The target was an IPExxxVDY family protein from Flavobacteriaceae, possibly a single domain of it, with this sequence: MITHRILEDYSEDNFRLFAIHSNVEDHAMAYGLNGALKLRMKRAQSDFDLDQHVTFPFFEWKDELQDITWHLICNSSTTREIGNPGELFPDEPRLNRHYLIPEFKDADYVLRTEVAEEMETEEVLTAILAIPHVITVYEIETATLKSKENLIF

Its site centred on a strand, a neighbouring helix and nearby loops, with hydrophobic side chains bordered by acidic ones. The starting design was an 84-residue minibinder: HKKKREKATPEELEEFKKERDEIYEKIEKKLEKTDDPDVKKQLEKYKRVIEFLAKNPIVYRTKSNLKAFRKFFKNVEEFIEENQ

The two are predicted to dock like this:
Amino acid sequence: MITHRILEDYSEDNFRLFAIHSNVEDHAMAYGLNGALKLRMKRAQSDFDLDQHVTFPFFEWKDELQDITWHLICNSSTTREIGNPGELFPDEPRLNRHYLIPEFKDADYVLRTEVAEEMETEEVLTAILAIPHVITVYEIETATLKSKENLIF
Amino acid sequence: HKKKREKATPEELEEFKKERDEIYEKIEKKLEKTDDPDVKKQLEKYKRVIEFLAKNPIVYRTKSNLKAFRKFFKNVEEFIEENQ
């Protein structure tokens, strides 16, 4: 059983999450979000490291005026592994897909923000939906995630 | 109390499920009729989103998410009409 911390409102809105389904590459997604939401996210110097061998590309921006941080994170990462010695073709590379939020494997991106409660959800969703090549977007209620600990930066 | 996360009513959820199933059927019918590989690829992506919604009812429990998905359905219909 994972240790529970009761320091803050741990079952509520320490951050907001939006899942984005889109075919565009990560730089184009960040560019579209920056325009639509007036953000300044840039490719992080290092990838997000979930498990020393599994990393996820991400973009970030700290809004110094509002003291709010924004992250755009790719939801999937692929690693190459050598096959097991007992397999017919042990030297054939194996591709393993890993997910930041496994509950939502089909989501291509996760937009995470530490925004105060006054954020208008429908305005955010409408703005993202208007970005070219965004298929859909929705808010993930963080209280419903089993993988919430993957999102601690 | 936060109205931006207001829950959908059972009636709204049932109507949404009917709309979802109708869009899925339209996608499948269009896939059978089109030979354009770019159109097929886009329809397959739309189809995967619909299948995701069917498997994950938690995502459309809020009115704001329902509205976003209805906009997605409208966009799918427009795509199909534009590629007759």
């Amino acid at each position: 059983m994972i240790t529970h911390r009761i320091l803050e409102d741990y079952s509520e809105d320490n951050f907001r999450l939006f899942a984005i389904h889109s075919n565009v590459e990560d730089h184009a997604m960040a560019y579209g979000l920056n325009g639509a939401l007036k953000l300044r996210m840039k490719r992080a110097q290092s990838d997000f490291d979930l498990d020393q061998h599994v990393t996820f590309p991400f973009f970030e921006w700290k809004d110094e005026l509002q003291d709010i941080t924004w992250h755009l994170i790719c939801n999937s990462s692929t690693t190459r592994e050598i096959g097991n010695p007992g397999e017919l073709f042990p030297d054939e590379p194996r591709l393993n897909r890993h997910y930041l939020i496994p509950e939502f494997k089909d989501a291509d991106y996760v937009l995470r923000t530490e925004v105060a409660e006054e954020m208008e959800t429908e305005e955010v969703l409408t703005a993202i939906l208007a970005i070219p090549h965004v298929i859909t977007v929705y808010e993930i209620e963080t209280a419903t995630l089993k993988s919430k600990e993957n999102l601690i930066f | 109390h936060k109205k931006k996360r207001e829950k959908a009513t059972p009636e709204e959820l049932e109507e949404f499920k009917k709309e979802r199933d109708e869009i899925y059927e339209k996608i499948e019918k269009k896939l059978e009729k089109t030979d354009d590989p770019d159109v097929k690829k886009q329809l397959e992506k739309y189809k995967r989103v619909i299948e995701f919604l069917a498997k994950n009812p938690i995502v459309y429990r809020t009115k704001s998410n329902l509205k976003a998905f209805r906009k997605f359905f409208k966009n799918v219909e427009e795509f199909i009409e534009e590629n007759q």

All structures and outcomes were computed, and none was confirmed by experiment. At the outset, the binder's helices lay against target Phe104, Leu125, Leu129, Ile135, Thr136 and Tyr138. Each variant was made from, and compared with, the best design so far, called the reference.

H1S+K4Y changed two residues near the binder's N terminus, neither in steady contact with the target. The variant ranked better and became the reference. Ser1 only grazed target Glu117, whereas Tyr4, on the binder's strand, lay against target Arg16, Thr121 and Glu139. The aromatic ring probably supplied useful contact surface, although the substitutions were not separated.

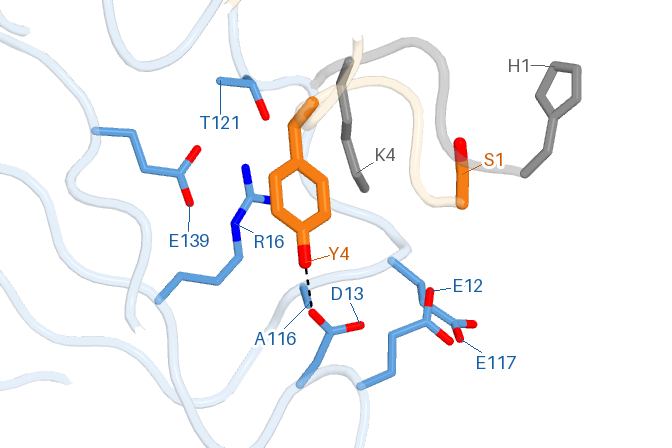
K4Y and H1S near target Arg16, Glu117, Thr121 and Glu139, with old side chains gray, new ones orange and target residues blue. In every panel, a dashed line is a polar contact in that particular model; a bond that most other predictions lack is treated as absent in the text.

S1H+S64K restored histidine in place of the serine near target Glu117 and replaced Ser64, which brushed target Thr121, Glu122 and Leu125 from the binder's fourth helix. The pair was predicted to destabilize the complex greatly and was dropped. His1 had no steady partner, while Lys64 met target Thr121 and formed a salt bridge with Glu122. These contacts do not explain the decline, though lysine may be too bulky here.

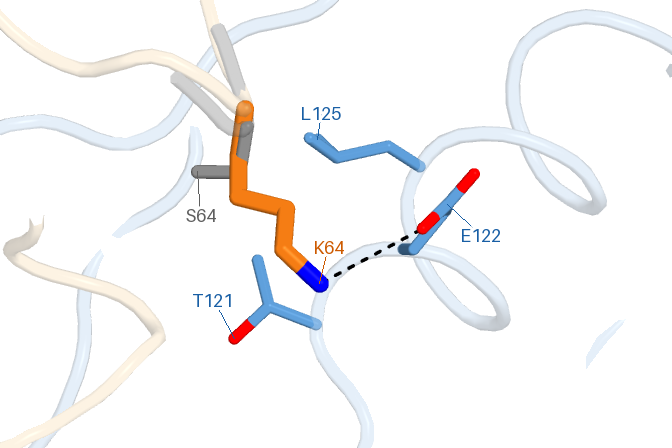
S64K beside target Thr121, Glu122 and Leu125.

Y4F+R5I+F72L altered Tyr4, on target Arg16, Thr121 and Glu139; Arg5, paired with target Asp13; and fourth-helix Phe72, on target Ile135 and Thr136. The ranking hardly moved, and the reference stood. Phe4 merely skimmed target Glu118, Ile5 had no lasting contact, and Leu72 kept Ile135. The lost contacts were apparently dispensable in this pose.

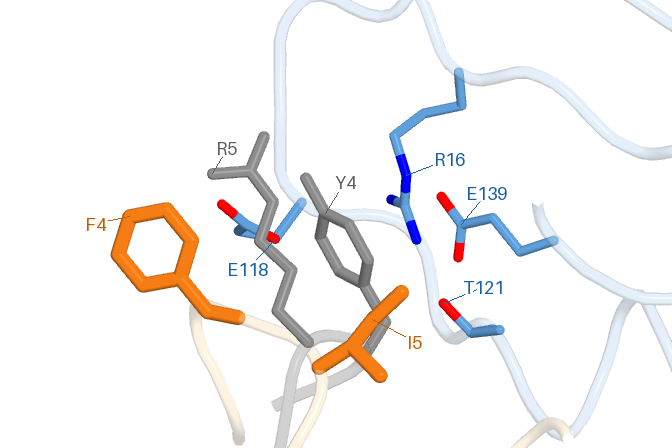
Y4F and R5I near target Arg16, Glu118, Thr121 and Glu139, with the old binder laid onto the new pose.

Y4H+A68Y+F69I replaced the same tyrosine and two fourth-helix residues: Ala68, against target Leu125, and Phe69, against target Thr136 and Tyr138. It ranked far worse and was discarded. His4 hydrogen-bonded to target Arg16, and Tyr68 to target Thr126 and the Glu122 backbone, but Ile69 and binder Phe52 both lost Tyr138. A large ring at position 68, a smaller residue at 69, or both may have disturbed the central packing.

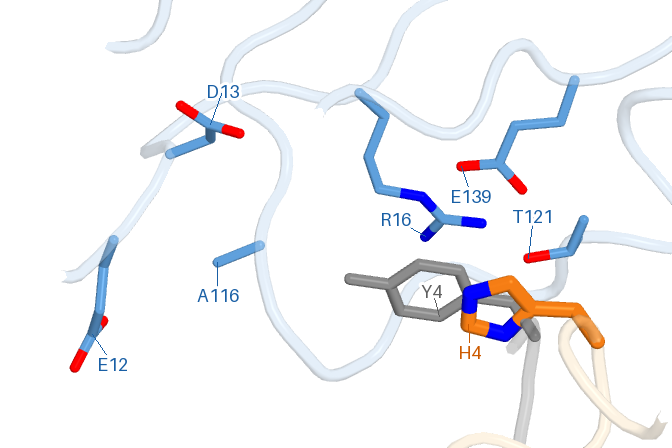
Y4H among target Arg16, Thr121 and Glu139.

A68E changed only the alanine facing target Leu125. Strong destabilization was predicted, so alanine stayed. Glu68 still reached Leu125, but the pose shifted, separating binder Tyr4, Val49 and Asn65 from target Thr121, Thr136 and Tyr138, respectively. Burying a carboxylate in this hydrophobic patch was probably costly.

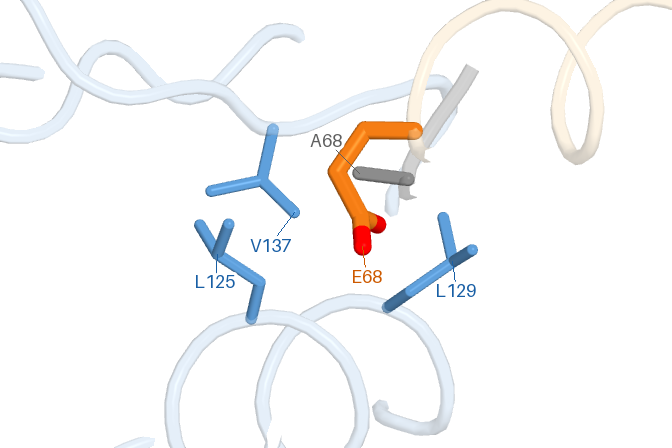
A68E facing target Leu125, Leu129 and Val137.

K7L replaced a binder loop lysine that formed a salt bridge with target Glu141. The substitution was predicted to stabilize the complex and was carried forward. In a shifted pose, binder Leu7 rested on the target's own Leu7 and made a backbone hydrogen bond with target Arg5. Binder Lys3 likewise paired with the backbone of target Asp9, while Tyr4 left its earlier partners. The new hydrophobic contact seemingly helped the two N-terminal segments align as neighbouring strands.

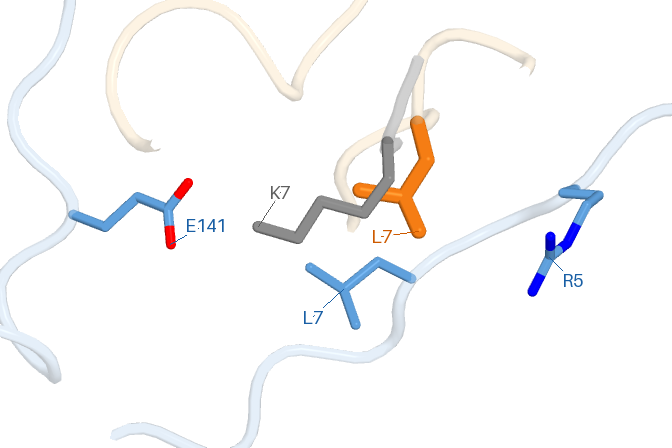
K7L with target Arg5, Leu7 and Glu141.

K2N+E25A+V49I involved Lys2, which touched target Glu8 and Tyr10; first-helix Glu25, which had no steady partner; and second-helix Val49, on target Thr136. It ranked about level with the reference and was not kept. Neither Asn2 nor Ala25 engaged the target, and Ile49 met target His21. The salt bridge from Lys2 to Glu8 thus appeared inessential.

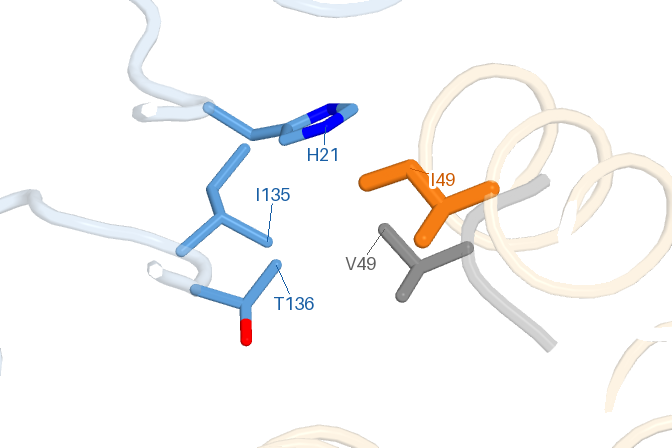
V49I near target His21, Ile135 and Thr136.

K3F exchanged the strand lysine that lay along target Arg16 and bonded to the Asp9 backbone. Predicted stability was essentially unchanged, leaving the reference in place. Phe3 contacted target Ser11 and Arg16, but backbone hydrogen bonds from binder positions 3, 5 and 7 disappeared. Added side-chain packing may have been offset by poorer strand pairing.

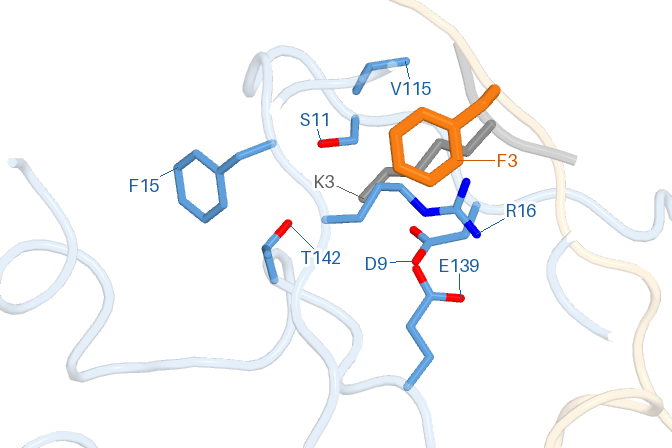
K3F beside target Asp9, Ser11 and Arg16.

V59R+N65D altered third-helix Val59, on target Phe104 and Tyr138, and fourth-helix Asn65, which touched Tyr138 and hydrogen-bonded to the target's Glu139 backbone. The variant ranked far worse and was set aside. No reliable binding arrangement emerged, so new contacts could not be assigned. Charges beside the aromatic patch may have been unfavourable, and aspartate lacks asparagine's side-chain hydrogen-bond donor.

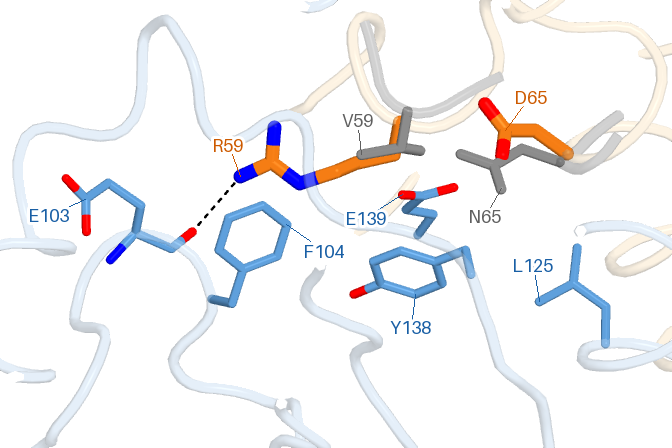
V59R and N65D with target Phe104, Tyr138 and Glu139.

E6F+Y46R+F72K replaced strand residue Glu6, against target Ile6, together with second-helix Tyr46 and fourth-helix Phe72, which shared target Ile135. This combination was predicted to destabilize the complex severely and was not retained. The binder could not be placed with confidence. Trading two rings around Ile135 for positive charges is a plausible cause, though a contribution from E6F cannot be excluded.

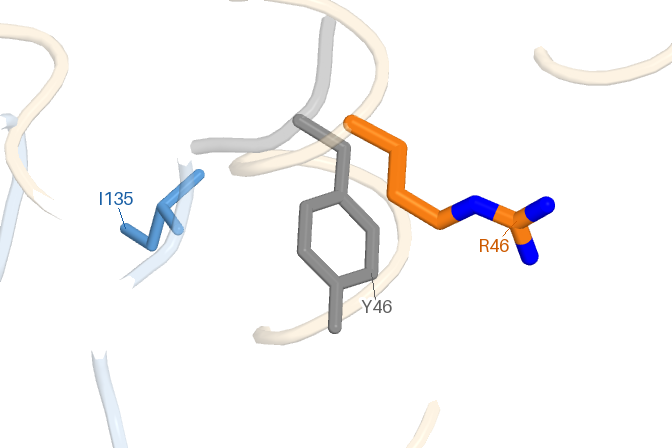
Y46R beside target Ile135, with the variant laid onto the earlier design's pose.

K3F+I58E+A68V changed Lys3, at target Asp9 and Arg16; third-helix Ile58, on target Thr144; and Ala68, on target Leu125. The result ranked better, and all three entered the reference. Val68 reached target Leu125, Leu129 and Val137, whereas Glu58 scarcely met Glu141. Phe3 lay against target Ser11 and Arg16, and backbone bonds joined it to Ser11 and binder Ser1 to target Asp13. Since K3F alone had been neutral, fuller hydrophobic packing by valine is a reasonable explanation, but A68V was never isolated.

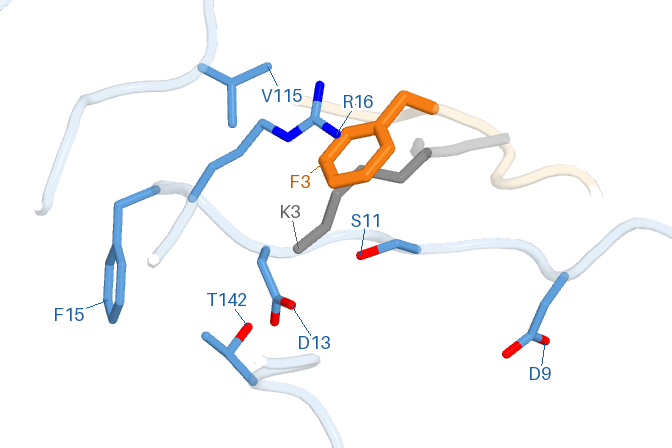
K3F among target Asp9, Ser11, Asp13 and Arg16.

R5L removed a strand arginine that bonded to the target's Asp9 backbone, formed a salt bridge with Glu139, touched Glu141 and sat near the like-charged Arg16. No appreciable change in rank followed, and arginine was retained. Leu5 kept only target Glu141. Relief of repulsion may have balanced the lost interactions.

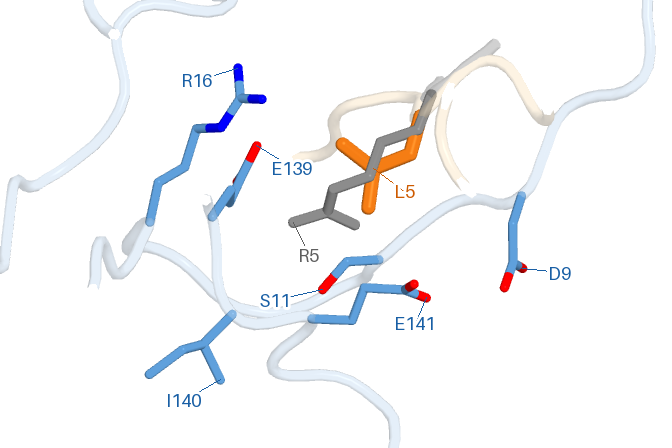
R5L near target Asp9, Arg16, Glu139 and Glu141.

V49I+S64A modified the binder residues resting on target Thr136 and Thr121, respectively. The predicted effect was neutral, and neither was adopted. Ile49 spanned target His21 and Thr136, Ala64 lightly touched the target helix, and binder Phe52 lost target Tyr138. Both positions seemed to tolerate conservative changes.

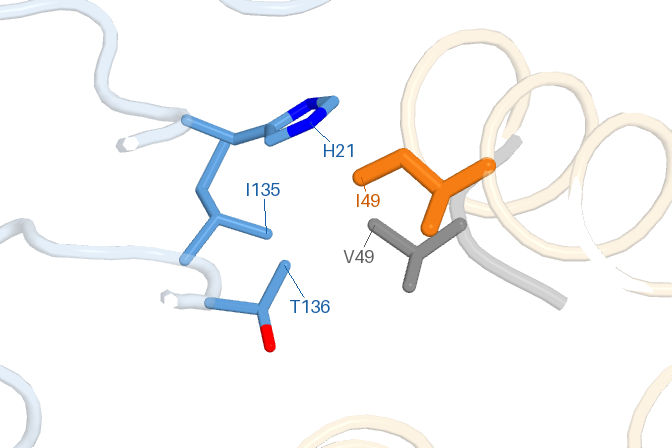
V49I alongside target His21, Ile135 and Thr136.

R5L+E58T again replaced the arginine bridging to target Glu139, along with Glu58, at the fringe of target Glu141. It ranked much like the reference, which was kept. Leu5 made only glancing contacts, and Thr58 remained marginal at Glu141, suggesting that neither side chain contributed much on balance.

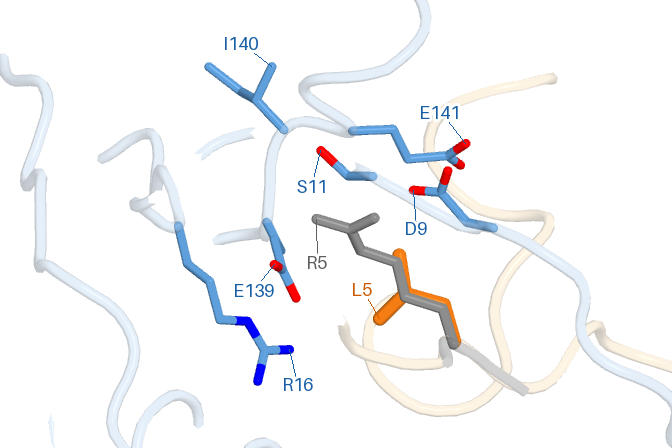
R5L with target Asp9, Arg16, Glu139 and Glu141.

E6I+F52Y changed Glu6, on target Ile6, and second-helix Phe52, on target Phe104 and Tyr138. The complex was predicted to be about as stable as before, so the reference held. Ile6 grazed target Leu7, while Tyr52 contacted target His21, Phe104 and Asp106 and hydrogen-bonded to the backbone of Glu103 through Lys105. Those bonds may only have repaid the cost of desolvating the hydroxyl and leaving Tyr138.

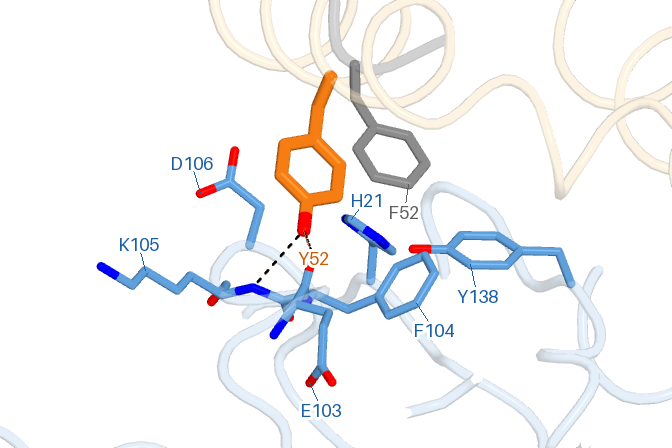
F52Y among target His21, Glu103, Phe104, Lys105, Asp106 and Tyr138.

F69L+K71Q substituted fourth-helix Phe69, against target Tyr138, and Lys71, hydrogen-bonded to target Thr126. The ranking stayed about even, and the pair was not taken forward. Leu69 loosely bordered target Thr136 through Tyr138, and Gln71 met target Leu129. A ring at position 69 therefore seemed unnecessary, at least alongside Gln71.

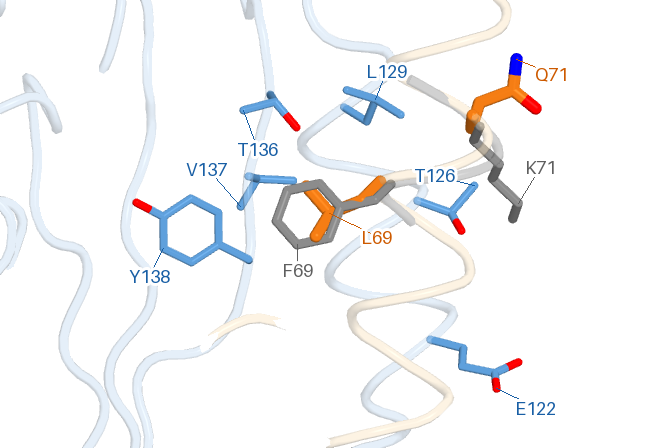
F69L and K71Q near target Thr126, Leu129, Thr136 and Tyr138.

The best design, H1S+K3F+K4Y+K7L+I58E+A68V, ranked far better than the start and had a confidently predicted interface. Its sequence was: SKFYRELATPEELEEFKKERDEIYEKIEKKLEKTDDPDVKKQLEKYKRVIEFLAKNPEVYRTKSNLKVFRKFFKNVEEFIEENQ

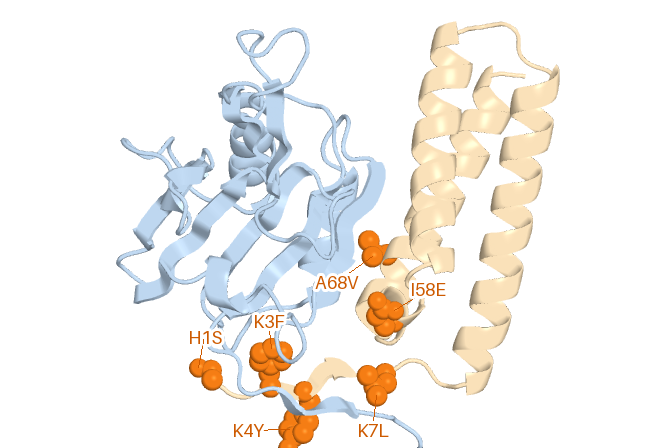
The whole final complex, with the target pale blue, the binder pale orange and side chains differing from the start as orange spheres.

For this target, the predictions favoured a binder combining strand pairing with a hydrophobic helical face. Binder positions 1, 3, 5 and 7 made backbone bonds to target Asp13, Ser11, Asp9 and Leu7, with leucine preferred over lysine at 7 and aromatic residues accommodated at 3 and 4. On the helices, the best design placed Tyr46 and Phe72 around target Ile135, and Phe52, Val59 and Phe69 around target Tyr138, with neutral Asn65 bonding to the target's Glu139 backbone. A compact nonpolar residue suited position 68, facing target Leu125, Leu129 and Val137, and a small one suited 64. Leucine was tolerated at 69 and 72, and the side chains at 2, 5 and 58 appeared less demanding.

The clearest thing to avoid was a negative charge at binder position 68. Charges at 46, 59, 64, 65 and 72, and tyrosine at 68, also accompanied far worse predictions, though only in combined substitutions. Extra hydrogen bonds or salt bridges did not in themselves ensure a better rank.